# A nanobody against a nucleotide modification associated domain

The binder covers a patch where a helix near the target's C-terminus lies beside strands and a loop. The target is a nucleotide modification associated domain-containing protein from Pseudomonadota, and the binder is a nanobody.

Target sequence: MKIVFSRKGFDTGSGGGASPVVDGRPVSLPIPERRGRGIPYGALGLGDAVAAASRGRVTADDPCHLDPMFENGRCAFGQAGAAQAHLANRGVGAGDVFLFFGLFETPGTRERHHRIFGALEVEEVVPLGPAPDAAGQPHGFTRRHPHTEGRWPAANALYLGRGTLARTAPDALRLTRPGGPLCHWRVPDWLREAGLSYHAHPDRWSEPGILRSVSRGQEFVCDAGDRPEARDWLAAMLGRIAAAG

Starting nanobody: QVQLQESGGGLVQAGGSLTLSCAVSGLTVSTYTMGWFRQAPGKEREFVAAIEGNSGYTYYTDSVKGRFTISRDNAKNTVFLQMNSLKPEDTAVYYCAASTSQFRLLLPYVKGYQYWGQGTQVTVSS

Here is the predicted structure of the unmutated complex.
């Protein structure tokens, strides 16, 4: 079983800010759509949040790259280019899990951290290619997925399955250790043993229970194998993501 | 409000059969994952069986596989556990549960279920 830490949402380079934690709920802000097509943030109820997070540079009328997409307990996640080639080369597919994480800020304290805010339990991988059309749109979704339209790098695919966004922001879903720095993550001991893609250098693991995570990159793949402690850890994470509040 | 009510428990001899029922109100059994758990005295509550709402896919713990059958009647909004070839080790309080979670990986875990019944006692005599 593979576990993927998948970076999503606003950051300083995309959107120009952090996603907020509002009334104890993480509100991941999908990045702006550069192609000038897409559902506007206002139609998703995100207009005020993106304006605040970006200091007005992104507004309710701007098109959003709505990915990953969540509807009725289902998730469609699109990936393309070098990041998709990495997932494919690592054999990520059915039975594997994405843990979506991003940069968040608590409005009152303005403290920034990385946190897990959603998950996808993969059931299917659909290759789309560089020039997808409506035939690639996943069944059971009412909104058009961004990766099913426009032009993409040749390595363009959808990951489909069971998924939801977290409705709460518990400490257990926080990656960044208290007091920071931002890229110093609290991680279980088994993750060090299993390894994480792009994190092979021993200096990233030098402090017990801490991973010094890379500041860039989207898809960090762990091959957890049959480790019962990894399965139990993942069940705890998914249980907190699925909790109603 | 969501309510789950188990019935059909009792005393049965080893090798016998029993059918548990779970009457459900406040949610639809055909759209939620429904599960059965059991708790023997002095032990943790453990997974027995589950049925997924939309797919109807069923799951069993190894110790009951081939002996127990989970099913549902969507018209009566009721879940069943048919228990055959009962053993003294099956003696426990049996709980019906409902999950709002979409994750299959949570089905064997108590934390995967948000609504619980009061339980019904099953006693298997030797």
């Amino acid at each position: 079983m593979k576990i993927v830490f998948s970076r999503k949402g606003f950051d300083t380079g995309s959107g120009g800010g952090a996603s907020p934690v509002v009334d104890g709920r993480p509100v991941s802000l999908p990045i702006p759509e550069r192609r000038g097509r897409g559902i506007p943030y206002g139609a998703l109820g995100l207009g005020d949040a993106v304006a605040a997070a970006s200091r007005g540079r992104v507004t309710a009328d701007d098109p959003c790259h709505l990915d990953p997409m969540f509807e009725n307990g289902r998730c469609a996640f699109g990936q393309a280019g070098a990041a998709q080639a990495h997932l494919a080369n690592r054999g990520v597919g059915a039975g594997d899990v994405f843990l979506f994480f991003g940069l968040f800020e608590t409005p009152g304290t303005r403290e920034r951290h990385h946190r897990i805010f959603g998950a996808l339990e993969v059931e299917e991988v659909v290759p789309l290619g560089p020039a997808p059309d409506a035939a690639g749109q996943p069944h059971g979704f009412t909104r058009r997925h961004p990766h099913t339209e426009g032009r993409w790098p040749a390595a363009n695919a959808l990951y489909l399955g069971r998924g939801t966004l977290a409705r709460t922001a518990p400490d257990a879903l926080r990656l960044t250790r208290p007091g920071g720095p931002l890229c110093h993550w609290r991680v279980p001991d088994w993750l060090r043993e299993a390894g994480l893609s792009y994190h092979a250098h021993p200096d990233r693991w030098s402090e017990p229970g801490i991973l010094r995570s890379v500041s860039r990159g989207q898809e960090f793949v762990c091959d957890a194998g049959d480790r019962p402690e990894a399965r139990d850890w993942l069940a705890a994470m998914l249980g907190r993501i699925a909790a109603a509040g | 409000q969501v309510q789950l009510q188990e019935s059909g428990g009792g005393l049965v001899q080893a090798g016998g059969s029993l059918t548990l029922s779970c009457a459900v109100s406040g949610l639809t059994v055909s759209t939620y994952t429904m599960g059965w758990f059991r708790q023997a005295p002095g032990k943790e509550r453990e997974f027995v069986a589950a049925i997924e709402g939309n797919s109807g896919y069923t799951y069993y713990t190894d110790s009951v596989k081939g002996r127990f059958t989970i099913s549902r009647d969507n018209a009566k909004n009721t879940v069943f556990l048919q228990m055959n070839s009962l053993k003294p080790e099956d003696t426990a309080v049996y709980y019906c549960a409902a999950s709002t979670s979409q994750f299959r990986l949570l089905l064997p875990y108590v934390k995967g279920y948000q609504y619980w019944g009061q339980g019904t006692q099953v006693t298997v005599s030797s």

All structures and outcomes here are computed predictions, untested by experiment. Numbering runs sequentially along each chain, without an antibody numbering scheme. Every change is in the binder, and each variant is compared with the parent, the best design so far.

## CDR3 against the helix and strands

Q: Binder T100 only grazes target A242. What does T100->N do?

A: The modelled interface is essentially unchanged, and the parent stays. Asparagine brushes target A242 and A244, suggesting an edge position where either small polar residue fits.

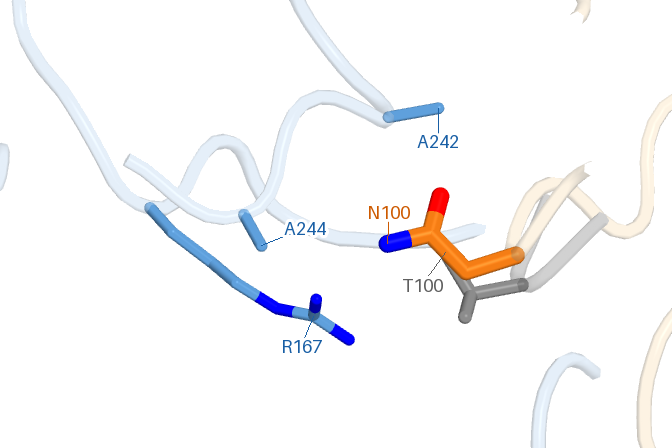
T100->N near target R167, A242 and A244, with the old side chain gray, the new one orange and target residues blue. These views use one predicted model apiece and draw its polar contacts as dashes; only those that persist from model to model count as bonds in the text.

Q: Binder L105 rests against target M1, E121 and L238, with a backbone hydrogen bond to E121. Binder Y109 hydrogen-bonds to target D232 and touches A235. What follows from L105->F with Y109->V?

A: The modelled interface deteriorates sharply, and no reliable binding pose emerges. Phenylalanine may crowd the leucine's site, and valine has no side-chain hydrogen bond to offer, but either change could be responsible.

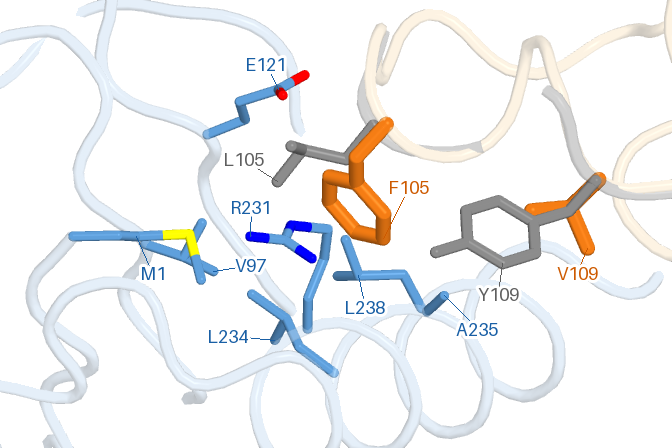
L105->F and Y109->V, overlaid on the parent's pose, with target M1, E121, A235 and L238 among the residues drawn.

Q: Binder F103 lies against target A119, E121, G163, T164, L238 and A242. How does F103->S fare?

A: This change alone makes the modelled interface deteriorate severely, leaving the binder's placement uncertain. The ring bridges strands and helix, and a small polar serine probably leaves that largely nonpolar hollow unfilled.

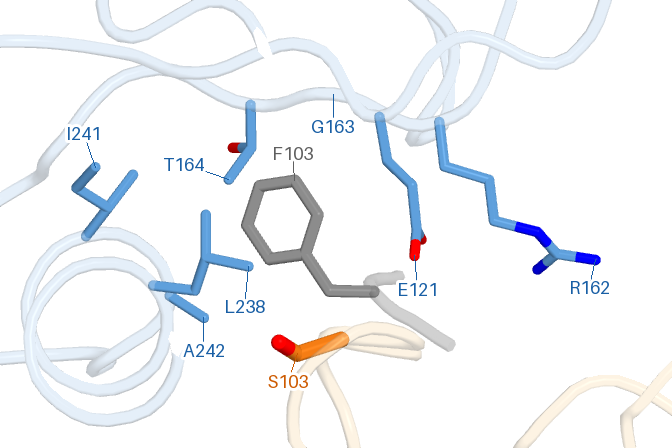
F103->S, overlaid on the parent's pose, near target R162, T164, L238 and A242.

Q: Binder R104 lies along target R162, despite their like charges, and its backbone hydrogen-bonds to target E121. Binder L105 touches target M1, E121 and L238. What about R104->D with L105->N?

A: The result is a steep deterioration of the modelled interface, with no dependable pose. Aspartate removes the like-charge pairing but sits near acidic target E121, while asparagine puts a polar group on a greasy surface. Their effects cannot be separated.

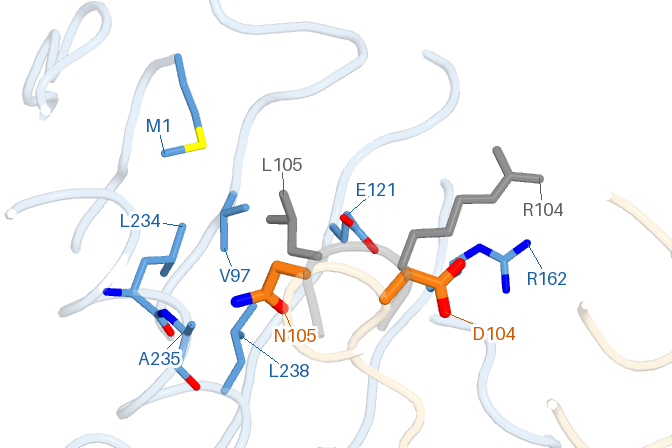
R104->D and L105->N, overlaid on the parent's pose, near target E121, R162 and L238.

Q: Binder Q102 touches target G73 and makes a backbone hydrogen bond to R162, while binder F103 spans the hollow. What happens with Q102->H and F103->H?

A: The modelled interface deteriorates greatly, and the binder finds no settled position. Histidine is smaller and more polar than phenylalanine, so it may suit the hollow poorly, though the change at 102 could also contribute.

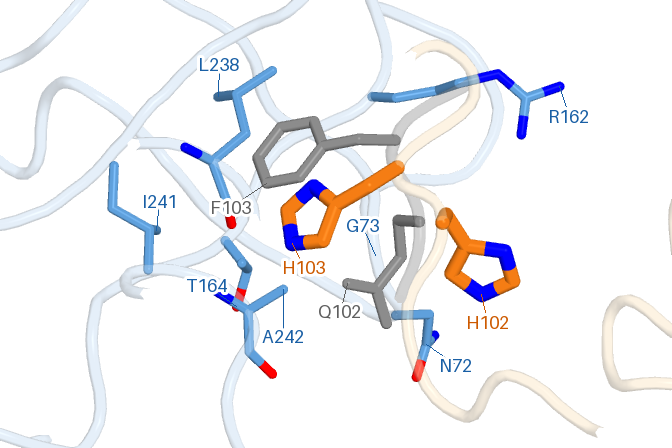
Q102->H and F103->H, overlaid on the parent's pose, near target G73, R162, T164 and L238.

Q: Binder R104 meets target E121 and R162, and binder Y109 meets target D232 and A235. What is the effect of R104->F with Y109->H?

A: A large deterioration of the modelled interface follows, without a trustworthy pose. Phenylalanine may be ill suited to charged neighbours, and histidine may fall short of the tyrosine's hydrogen-bond partner.

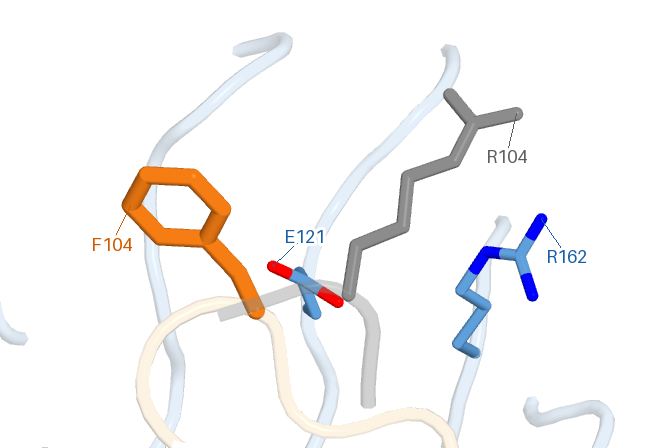
R104->F, overlaid on the parent's pose, beside target E121 and R162.

Q: Binder T100 skims target A242, and binder R104 sits by target E121 and R162. Where do T100->V and R104->L lead?

A: The modelled interface deteriorates heavily, and its geometry is unresolved. Since position 100 tolerates asparagine, losing arginine is the likelier cause, though unproven. Its long, polar-tipped side chain may suit this charged spot despite the nearby positive charge.

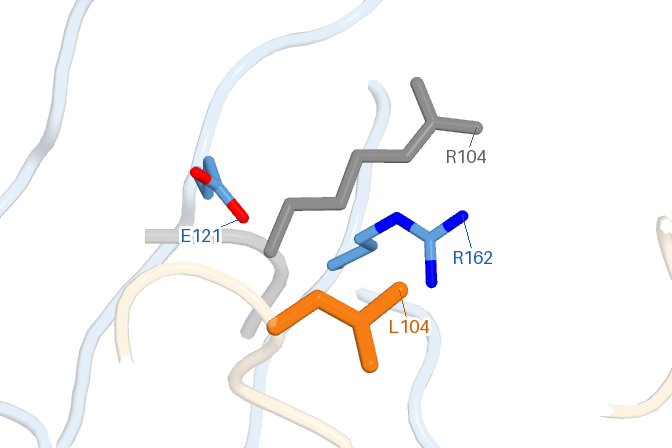
R104->L, overlaid on the parent's pose, beside target E121 and R162.

Q: Binder K111 makes only glancing contact with target A235 and A236. What does K111->P do?

A: The modelled interface deteriorates drastically, with no credible pose. Such light contacts do not explain this. Proline restricts the backbone and lacks an amide hydrogen, so it may distort CDR3.

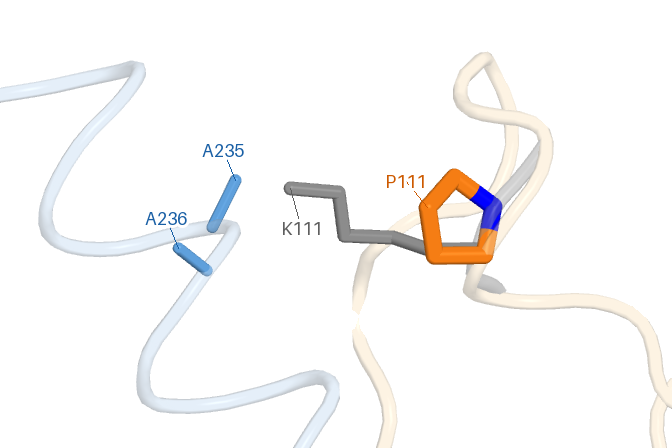
K111->P, overlaid on the parent's pose, near target A235 and A236.

## CDR2 and target R162

Q: Binder E52 forms a salt bridge with target R162. How does E52->D compare?

A: The modelled interface holds about level, so the parent is retained. Aspartate keeps the salt bridge, suggesting that either acidic side chain can reach the arginine.

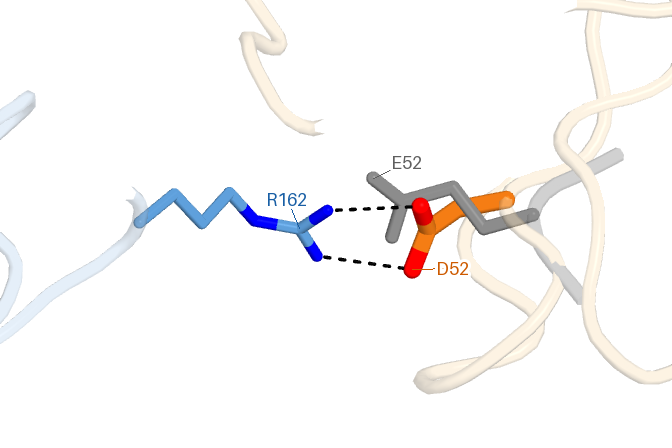
E52->D beside target R162.

## CDR3 and its surroundings

Q: Binder F103 occupies the hollow, and binder L106 lies on target A235, L238 and G239. What comes of F103->L with L106->H?

A: The modelled interface deteriorates badly, and no pose can be assigned with confidence. Leucine may underfill the hollow, and histidine brings polarity to a nonpolar helix face. Neither change is isolated here.

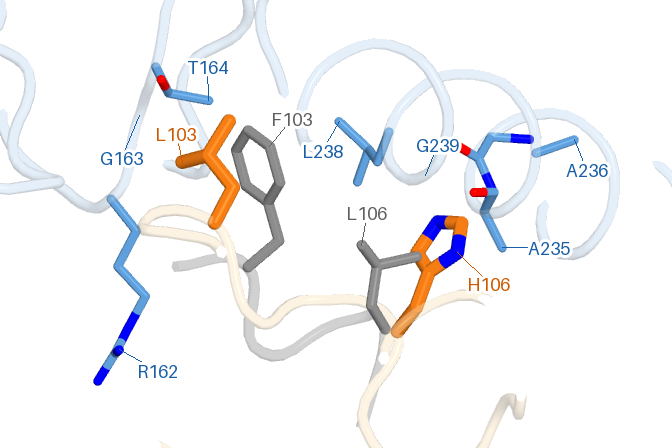
F103->L and L106->H, overlaid on the parent's pose, near target T164, A235, L238 and G239.

Q: Binder Q102 touches target G73, with its backbone hydrogen-bonded to target R162. What does Q102->P do?

A: The modelled interface improves, and this variant becomes the parent. Proline keeps both interactions and also meets target G163 and T164, although binder F103 loses contact with target E121. The proline ring probably fits snugly against the strand and may steady the loop.

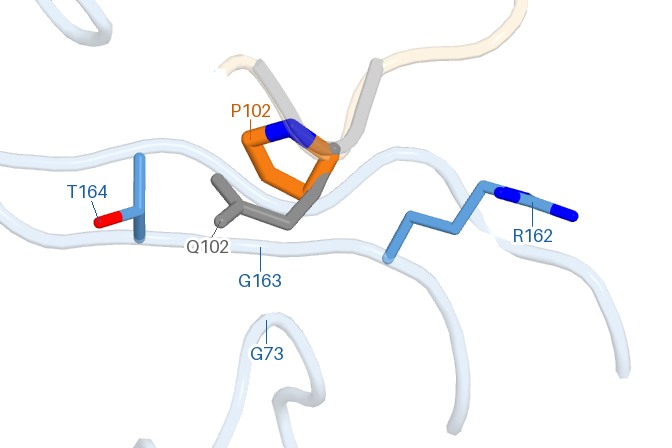
Q102->P near target G73, R162, G163 and T164.

Q: Neither binder P108 nor binder Q114 touches the target consistently. What happens with P108->F and Q114->N?

A: There is an improvement in the modelled interface, and both changes are carried forward. Neither new residue makes steady target contact, but binder L105 gains target R231, L234 and A235 while giving up its packing against E121. The loop may settle closer to the helix, an indirect effect that cannot be credited to either change alone.

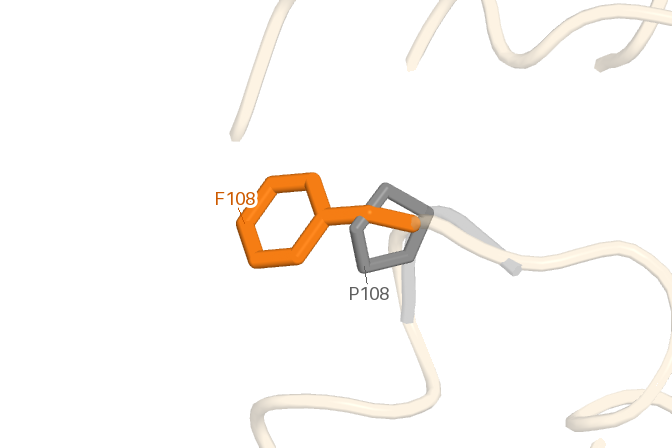
P108->F, with no target residue close enough to be drawn.

Q: Binder T33, in CDR1, has no consistent target contact, and binder K111 brushes target A235 and A236. How do T33->S and K111->V fare?

A: Together they improve the modelled interface, and both enter the parent. Serine has no steady contact either, but valine sits against target G239, and binder F103 gains target R162. A compact nonpolar side chain plausibly suits the surface a helical glycine leaves open, without proline's backbone constraint. The change at 33 may share the credit.

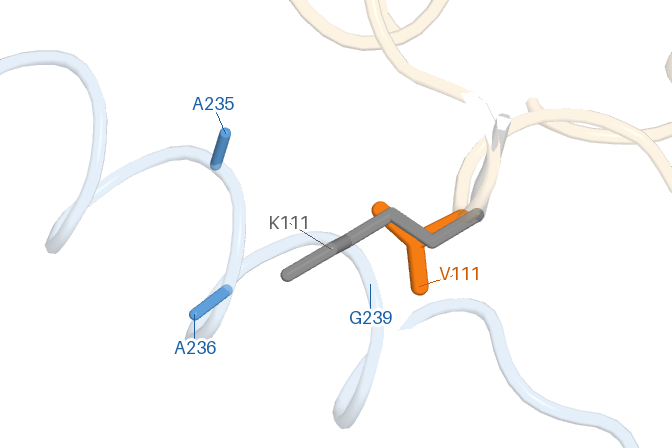
K111->V near target A235, A236 and G239.

Q: Binder S101 grazes target A242, and binder F103 now touches target A119, E121, R162, G163, T164, L238 and A242. What results from S101->H with F103->L?

A: The modelled interface deteriorates substantially, so the parent stands. Histidine presses against target A242, while leucine lacks the ring's contacts with A119, G163 and A242. Binder P102 loses target T164, and binder L105 trades target R231 and L234 for E121. An underfilled hollow is a likely cause, though histidine may also displace the loop.

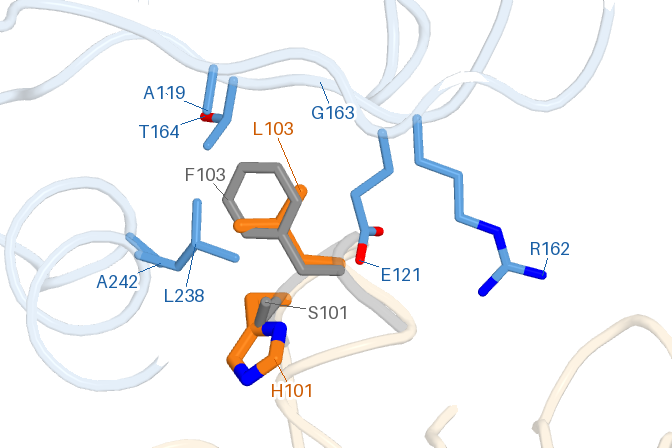
S101->H and F103->L near target A119, G163, T164, L238 and A242.

## The whole interface

The best design carries T33->S, Q102->P, P108->F, K111->V and Q114->N. Its modelled interface improves greatly on the start and is predicted with confidence.

Final nanobody: QVQLQESGGGLVQAGGSLTLSCAVSGLTVSTYSMGWFRQAPGKEREFVAAIEGNSGYTYYTDSVKGRFTISRDNAKNTVFLQMNSLKPEDTAVYYCAASTSPFRLLLFYVVGYNYWGQGTQVTVSS

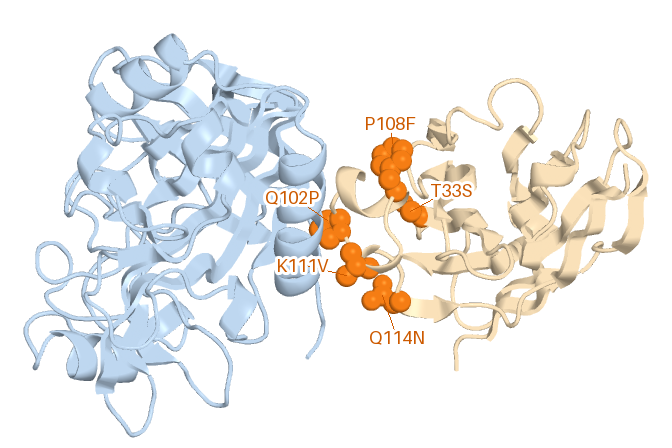
The final complex, with the target pale blue, the binder pale orange and side chains that differ from the start as orange spheres.

## What this target wants

The predictions favor phenylalanine at binder 103, filling the hollow between the target's strands and helix, with proline at 102 against target G73 and T164. Along the helix, they favor nonpolar side chains at binder 105, 106 and 111 (leucine, leucine and valine), and tyrosine at 109 to hydrogen-bond with target D232.

On the strands, they favor either acidic residue at binder 52 for target R162, arginine at 104, and backbone hydrogen bonds from 104 and 105 to target E121. The support for particular side chains at 104, 105, 106 and 109 is less direct, since none is changed alone.

The predictions argue against smaller or more polar residues at binder 103, against proline at 111 and, more tentatively, against polar replacements for the leucines or removing R104 merely to relieve a like-charge pairing.